An exposed β-sheet that mixes greasy and charged side chains poses a chemical problem: covering the greasy ones releases water, but burying a charge without a partner is costly. Here a nanobody faces such a site on small ribosomal subunit protein bS6.

Target sequence: MALYEHVVITRPDISPAQVESFIEEMTTFLKEKGATVGKTEYWGLRSLAYPIKKQRKGHYSLINIDGPADAIHELERRQRIAEDVMRYMTVRVETLSDEPSPVLSRKERRRD

Starting nanobody: QGQLVESGGGLVQPGGSLRLSCADAGDTFGIYLTAWYRQAPGKERELVARIIGDIDIRYADFVKGRFTISRDNAKSTLYLQMNSLKPEDTAMYYCARIDFGTGLEPTKSYWGQGTRVTVSA

Structure prediction before any mutation:
Amino acid sequence: MALYEHVVITRPDISPAQVESFIEEMTTFLKEKGATVGKTEYWGLRSLAYPIKKQRKGHYSLINIDGPADAIHELERRQRIAEDVMRYMTVRVETLSDEPSPVLSRKERRRD
Amino acid sequence: QGQLVESGGGLVQPGGSLRLSCADAGDTFGIYLTAWYRQAPGKERELVARIIGDIDIRYADFVKGRFTISRDNAKSTLYLQMNSLKPEDTAMYYCARIDFGTGLEPTKSYWGQGTRVTVSA
């Protein structure tokens, strides 16, 4: 069991409601794999530093996870082939915060 | 793939300051998660701070406002400004880069060899 931050970037042409549904599906999947899901956040539709699958923007989402490494491996395997997922990453951390991430607490960076 | 090289460690008295640098031969920090970790003797490696692009910064609770992570994408360099240093901050400090996974490649992490920070009277 360890603590993780998971960031996923989904394709820009899905709606925020579809992003919310995607997050719920991830949460359910992680719980089935023996993980506990903490904070989940939608960071918004943001510009990418370079095009991904010919897209210049993507929806960023954060999921805090407490669980076995197997759950993370299975989540990432699933995301590798998911149609809506462009990029994903997971970082092991020593603590998780319930406070809103800084990106939600300050003025959003401009990417017009 | 880039090779990460840390510098800026050293011996400092309590209350002192150091600035760590991490150079990455890759030139696109803006799309990666980059981070500082530390490992004290006999302890597990722990996250100090991480930054995702120019989007979000997170610090470990023990930082308590004393450290600032930043990066200069033009120089492909990650920094950690450490102020108000305490003996408990004595550790080997590592720079890390975590590439996003894709449909073709899984998530990968890259580590530097570390720079030593010693805080003692």
């Amino acid at each position: 069991m360890a603590l993780y931050e998971h960031v996923v970037i989904t394709r820009p042409d899905i709606s925020p409601a579809q992003v919310e549904s995607f997050i719920e599906e991830m949460t359910t999947f992680l719980k089935e794999k023996g993980a506990t899901v903490g904070k989940t956040e939608y960071w918004g539709l943001r510009s990418l530093a370079y095009p991904i699958k010919k897209q210049r923007k993507g929806h960023y989402s954060l999921i805090n996870i407490d669980g076995p490494a197997d759950a993370i491996h299975e989540l990432e395997r699933r995301q590798r082939i998911a149609e809506d997922v462009m990029r994903y990453m997971t970082v092991r951390v020593e603590t998780l915060s319930d406070e809103p991430s800084p990106v939600l607490s300050r003025k959003e960076r401009r990417r017009d | 793939q880039g090779q990460l090289v840390e510098s800026g460690g050293g011996l400092v008295q309590p209350g002192g300051s150091l600035r760590l640098s991490c150079a990455d031969a890759g030139d696109t920090f803006g799309i990666y998660l980059t981070a500082w970790y530390r490992q004290a003797p006999g302890k597990e490696r722990e996250l100090v701070a991480r930054i995702i692009g120019d989007i979000d910064i997170r610090y470990a609770d023990f930082v308590k406002g004393r450290f600032t992570i930043s990066r200069d994408n033009a120089k492909s360099t990650l920094y950690l400004q450490m102020n108000s240093l305490k003996p408990e901050d004595t550790a080997m400090y590592y720079c890390a880069r975590i590439d996003f996974g894709t449909g073709l490649e899984p998530t990968k992490s890259y580590w530097g060899q570390g720079t030593r920070v010693t805080v003692s009277a």

All structures and binding outcomes here are computed predictions, not measurements. Numbering runs sequentially along each chain, with no antibody scheme. Each mutant is compared with the working design, the best so far.

What is the net effect on binding of G to V at position 101? A predicted net loss. In the binder's CDR3 loop, G101 forms a backbone-to-backbone hydrogen bond with target Y88, whereas the mutant cannot be placed reliably on the target. This spot may need glycine's small size or flexibility.

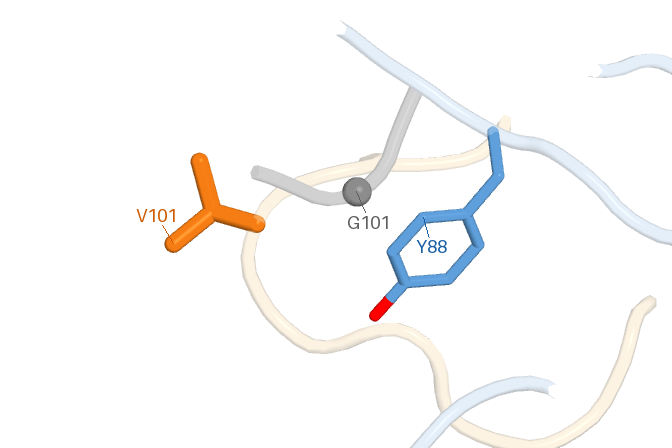
G to V at position 101 beside target Y88, with the old residue gray, the new one orange and the target blue. The close-ups each come from a single predicted structure, whose polar contacts are dashed; the text counts only contacts that most of the models share.

Is a mutant with I to R at position 31, R to H at position 50 and D to N at position 56 a tighter or a looser binder? Looser, by prediction. Originally, binder I31 rests on target A49 and Y50, binder R50 forms a salt bridge with target E5, and binder D56 lies against target W43 and V103, hydrogen-bonding to the latter's backbone. The mutant has no dependable binding geometry, and no single edit can be blamed.

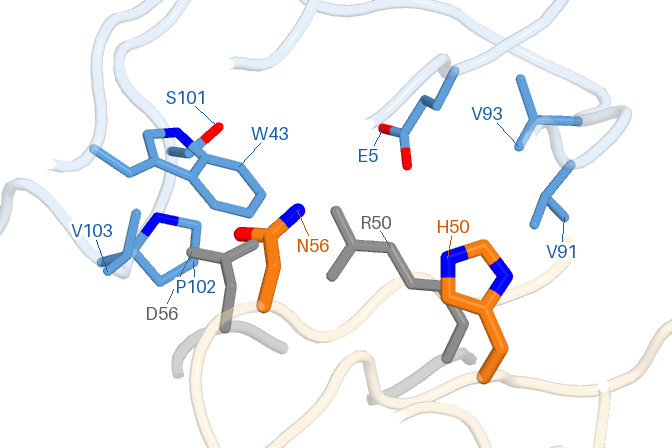
D to N at position 56 and R to H at position 50, near target E5, W43 and V103.

Would you keep G to W at position 101 or drop it? Drop it; predicted binding suffers. As with valine, no credible complex replaces the one in which glycine bonds to target Y88. Both results suggest that this turn has trouble accommodating a side chain.

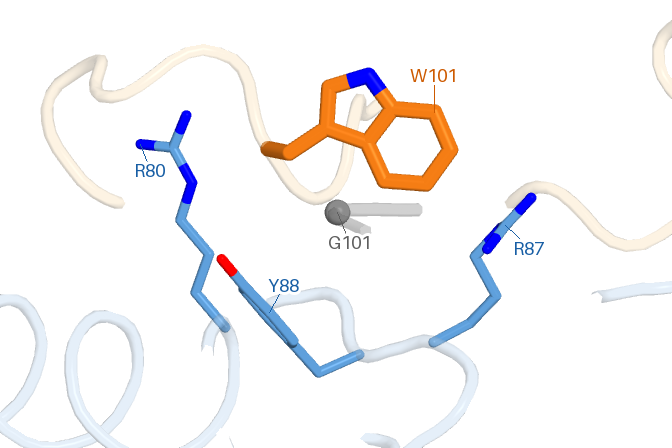
G to W at position 101, near target R80, R87 and Y88.

Should you expect P to Q at position 106 to boost binding? No, expect about the same. The CDR3 proline only grazes target R80 and Y88. Glutamine settles against R80, but binder I98 loses touch with target V91, perhaps offsetting the gain. The starting nanobody remains the working design.

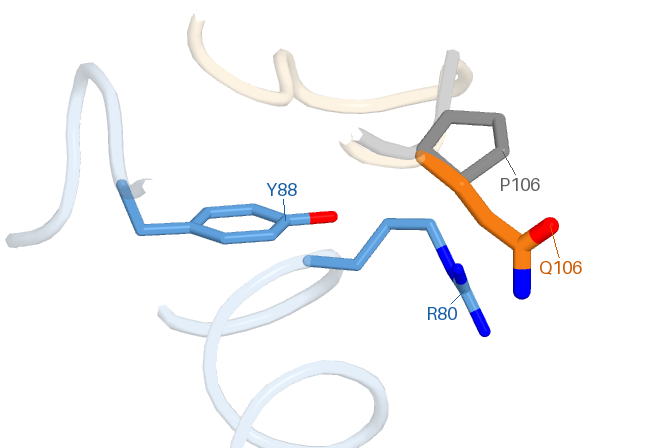
P to Q at position 106, near target R80 and Y88.

Is there any binding penalty from I to D at position 31, R to K at position 58 and G to R at position 103? None; it is a large predicted bonus, and this becomes the working design. In CDR1, where isoleucine offered only packing, D31 hydrogen-bonds to the backbone of target A49 and Y50 and pairs with target R87. In CDR2, K58 preserves the salt bridge to target E5. Where glycine merely brushed target R80, the backbones of binder R103 and L104 now hydrogen-bond to it. This mutant alone cannot apportion the credit.

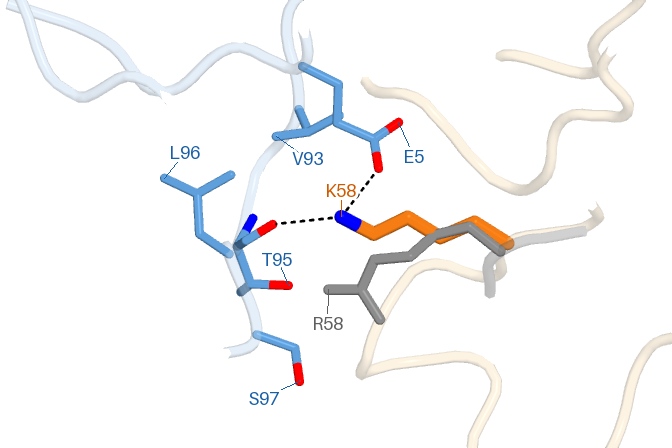
R to K at position 58, near target E5, V93 and T95.

What happens to affinity with D to P at position 56, F to I at position 100 and T to R at position 107? Predicted affinity falls sharply. Binder F100 normally spreads across target V7, I9, R87, Y88 and M89, while binder T107 touches that methionine and binder D56 bonds to the backbone of target V103. The mutant finds no convincing fit. Losing the ring's broad cover is a plausible cause, but any of the edits could contribute.

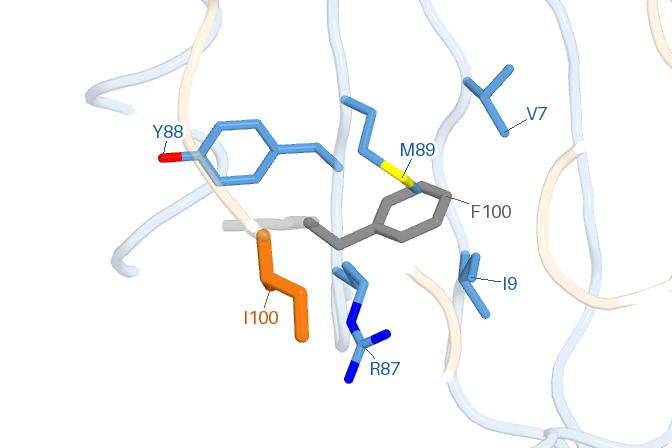
F to I at position 100, near target V7, I9, R87, Y88 and M89.

What is the net effect of giving the working design D to Y at position 31? Essentially none is predicted. Tyrosine gives up aspartate's hydrogen bonds and salt bridge but lies along target S47, L48 and A49, and binder T102 regains contact with target R87. Packing apparently can stand in for polar bonds here.

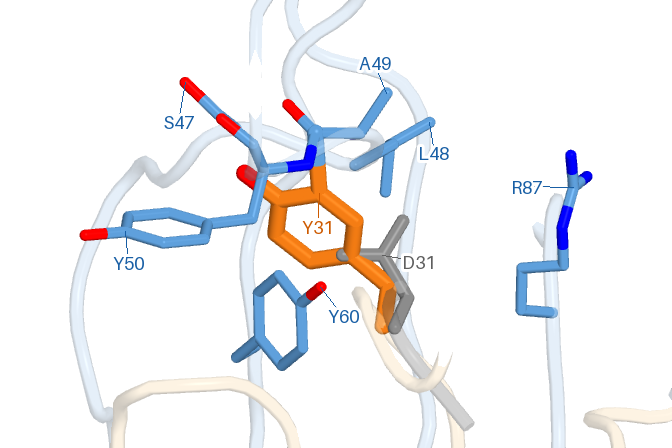
D to Y at position 31, near target S47, L48, A49 and R87.

Does T to N at position 28 make a tighter or a looser binder? Neither; modelled affinity roughly matches the working design's. This CDR1 threonine only skims target Y50 and asparagine makes no lasting contact, so little seems at stake.

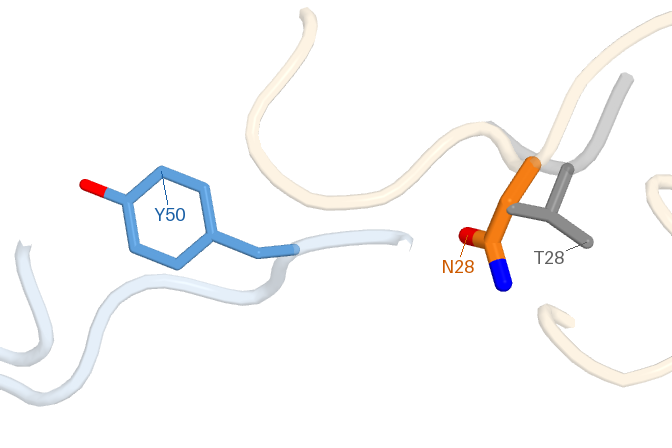
T to N at position 28, near target Y50.

Would you keep D to W at position 27 or drop it? Either way, predicted binding hardly shifts. Neither residue holds a contact with the target, and the loss of binder K58's packing against target E5 carries no evident cost. The working design stays unchanged.

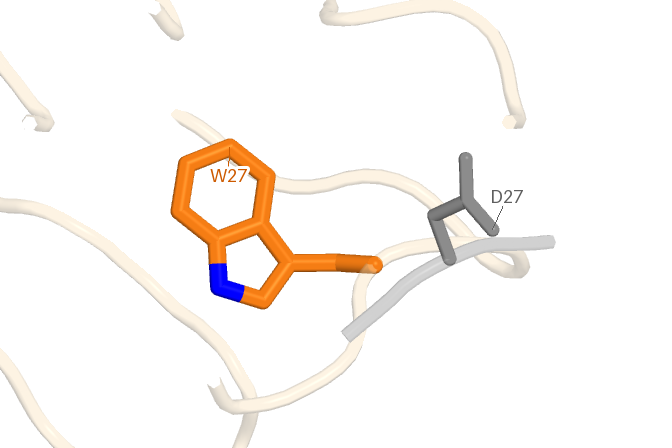
D to W at position 27, with no target residue close enough to draw.

Should you expect a boost from T to S at position 28, D to A at position 31 and R to K at position 50? No, expect little change. Binder S28 stays at the fringe, and binder K50 maintains the salt bridge to target E5. Binder A31 still rests on target L48 and A49 without aspartate's polar bonds, again suggesting that they are dispensable.

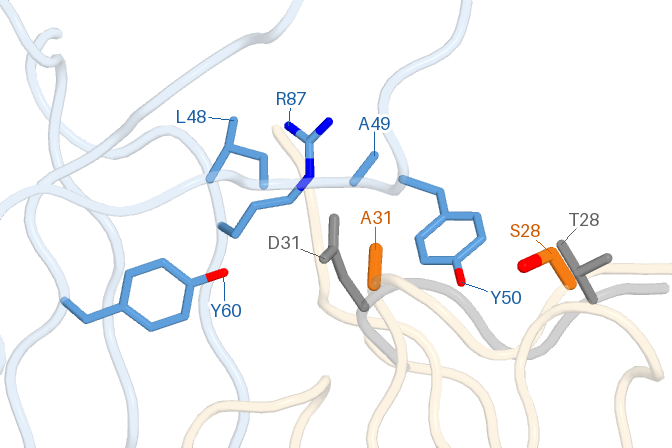
D to A at position 31 and T to S at position 28, near target L48, A49, Y50 and R87.

Any binding penalty from G to K at position 30? None is predicted, and no bonus either. Lysine turns a glancing approach to target A49 into packing, and binder T102 meets target R87, while binder D31 loses its salt bridge to that arginine. These changes may cancel or simply matter little.

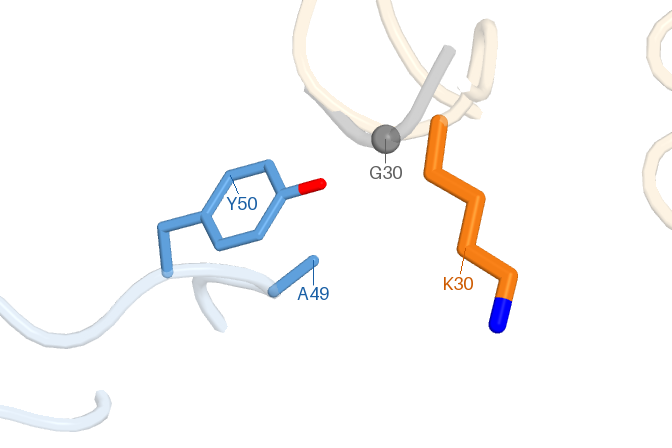
G to K at position 30, near target A49 and Y50.

What happens to affinity with F to M at position 100, L to D at position 104 and E to P at position 105? Computed affinity falls steeply. Of the target patch that phenylalanine covered, methionine reaches only Y88, and neither binder D104 nor P105 engages the target. The nanobody shifts, and CDR3 loses its backbone hydrogen bonds to target Y88 and R80. New CDR1 contacts with target Y60 and R87 evidently do not compensate for the combined edits.

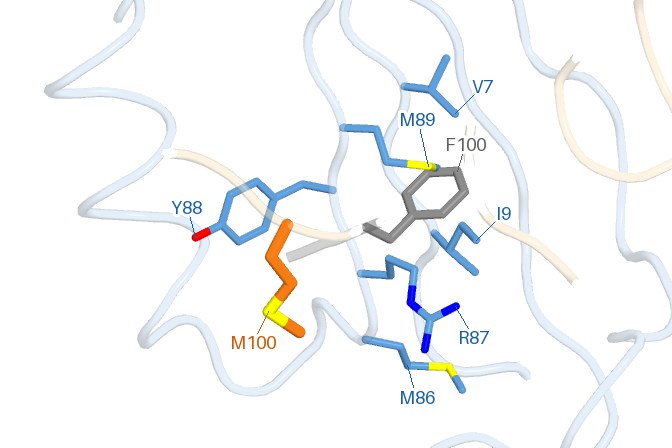
F to M at position 100, near target V7, I9, Y88 and M89.

What is the net effect on binding of R to L at position 103? A large predicted loss. Binder R103 makes a backbone hydrogen bond to target R80, which leucine scarcely reaches. Removing a positive charge near target K53 might have been expected to help, and leucine has the same backbone, so the contacts explain this only partly. The arginine side chain may help position the loop.

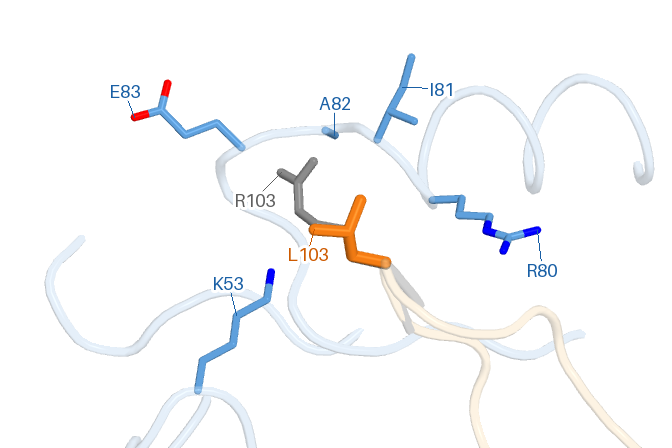
R to L at position 103, near target K53, R80, A82 and E83.

Is a mutant with D to W at position 27, D to I at position 31 and D to Y at position 54 tighter or looser? It is predicted to be tighter, and becomes the working design. Binder I31 trades aspartate's polar bonds for a backbone pairing with target L48 and packing against target Y60. Binder Y54 reaches target Y50, where aspartate had no stable partner, and binder F29 gains a backbone bond to the same target residue. Binder W27 makes no steady contact and was neutral alone, so a better fit around the target's Y50 loop is the likelier explanation.

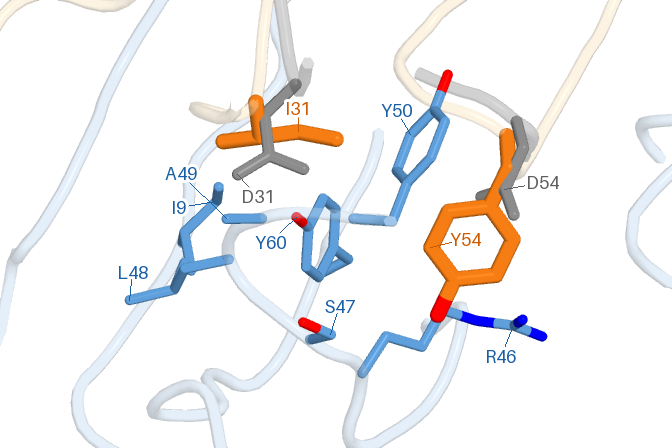
D to I at position 31 and D to Y at position 54, near target L48, Y50 and Y60.

Would you keep or drop a mutant with F to Y at position 29, Y to W at position 54 and F to Y at position 100? Drop it; predicted binding suffers badly. Binder Y29 retains the backbone bond to target Y50, and binder W54 stretches along target S47 to Y50. Binder Y100, however, engages only target R87, abandoning V7, I9, Y88 and M89. Its hydroxyl may suit that greasy patch poorly, though this edit is not tested alone.

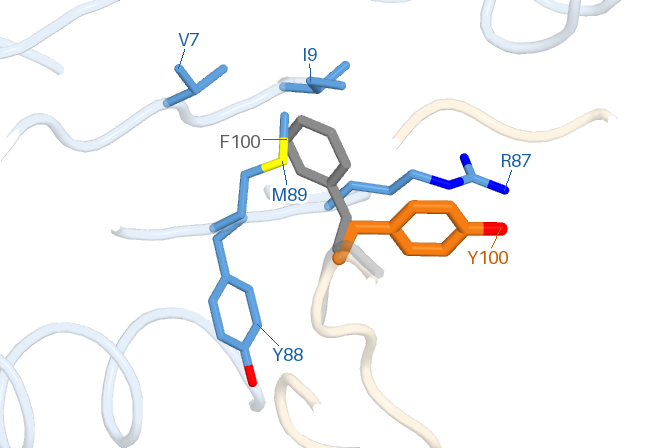
F to Y at position 100, near target V7, I9, R87 and M89.

Should you expect I to L at position 98, D to I at position 99 and F to V at position 100 to boost binding? No, expect a steep decline. Binder I98 leans on target M89, binder D99 just brushes it, and binder F100 spans the sheet. With all three replaced, no reliable complex emerges. Valine is probably too short to replace the ring, although its neighbours may share the blame.

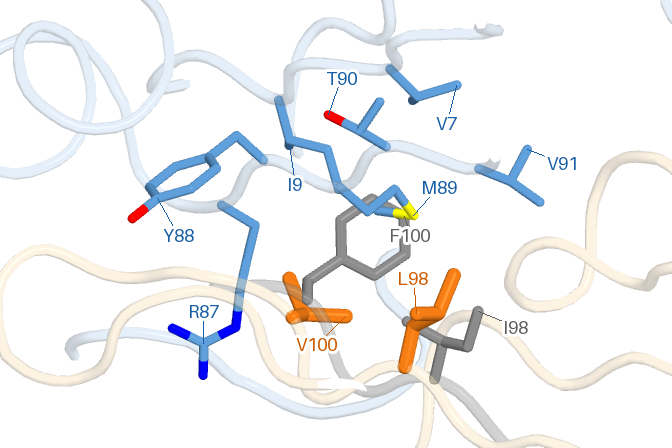
F to V at position 100 and I to L at position 98, near target V7, I9, M89 and V91.

Any binding penalty from Y to S at position 32? None; it is a predicted bonus, and the edit is carried forward. Neither residue makes a persistent target contact, though binder Y54 now also rests on target I52. The smaller side chain may let nearby loops settle, but the contacts give no direct explanation.

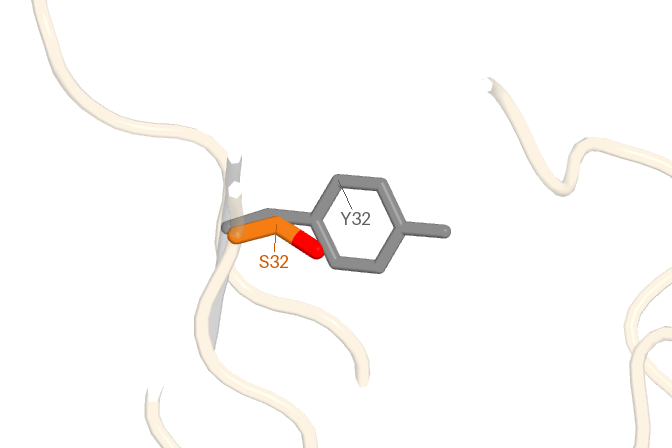
Y to S at position 32, with no target residue close enough to draw.

This mutant is the best overall, predicted to bind far better than the start, with a confidently modelled interface. It differs from the start by W27, S32, Y54, K58 and R103, position 31 having returned to isoleucine.

Final nanobody: QGQLVESGGGLVQPGGSLRLSCADAGWTFGISLTAWYRQAPGKERELVARIIGYIDIKYADFVKGRFTISRDNAKSTLYLQMNSLKPEDTAMYYCARIDFGTRLEPTKSYWGQGTRVTVSA

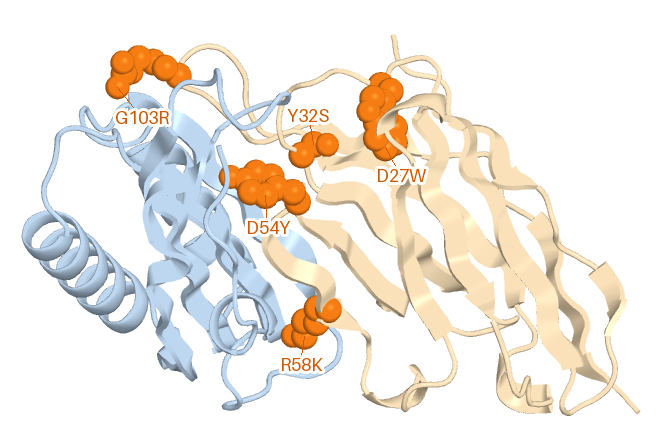
The whole final complex, with the target pale blue, the binder pale orange and side chains that differ from the start as orange spheres.

The predictions favor a CDR3 with phenylalanine at position 100 over target V7, I9 and M89, glycine at 101 bonded to the backbone of target Y88, and arginine at 103, which in the final model bonds to target R80 and the backbone of target A82. Around this core, the best design keeps nonpolar side chains at binder positions 33 and 98 against target M89, and at 52 and 55 against target W43. Arginine or lysine at binder positions 50 and 58 pairs with target E5. Along the target's Y50 loop, tyrosine at binder position 54 accompanies better predicted binding, while position 31 accepts varied side chains. At binder position 32, serine is favored over tyrosine.

The predictions argue against valine or tryptophan at 101, leucine at 103, and replacing F100: every mutant lacking that phenylalanine fares far worse, although each also carries other edits. The single edits tried at the binder's periphery, at positions 27, 28, 30 and 106, are expected to change little.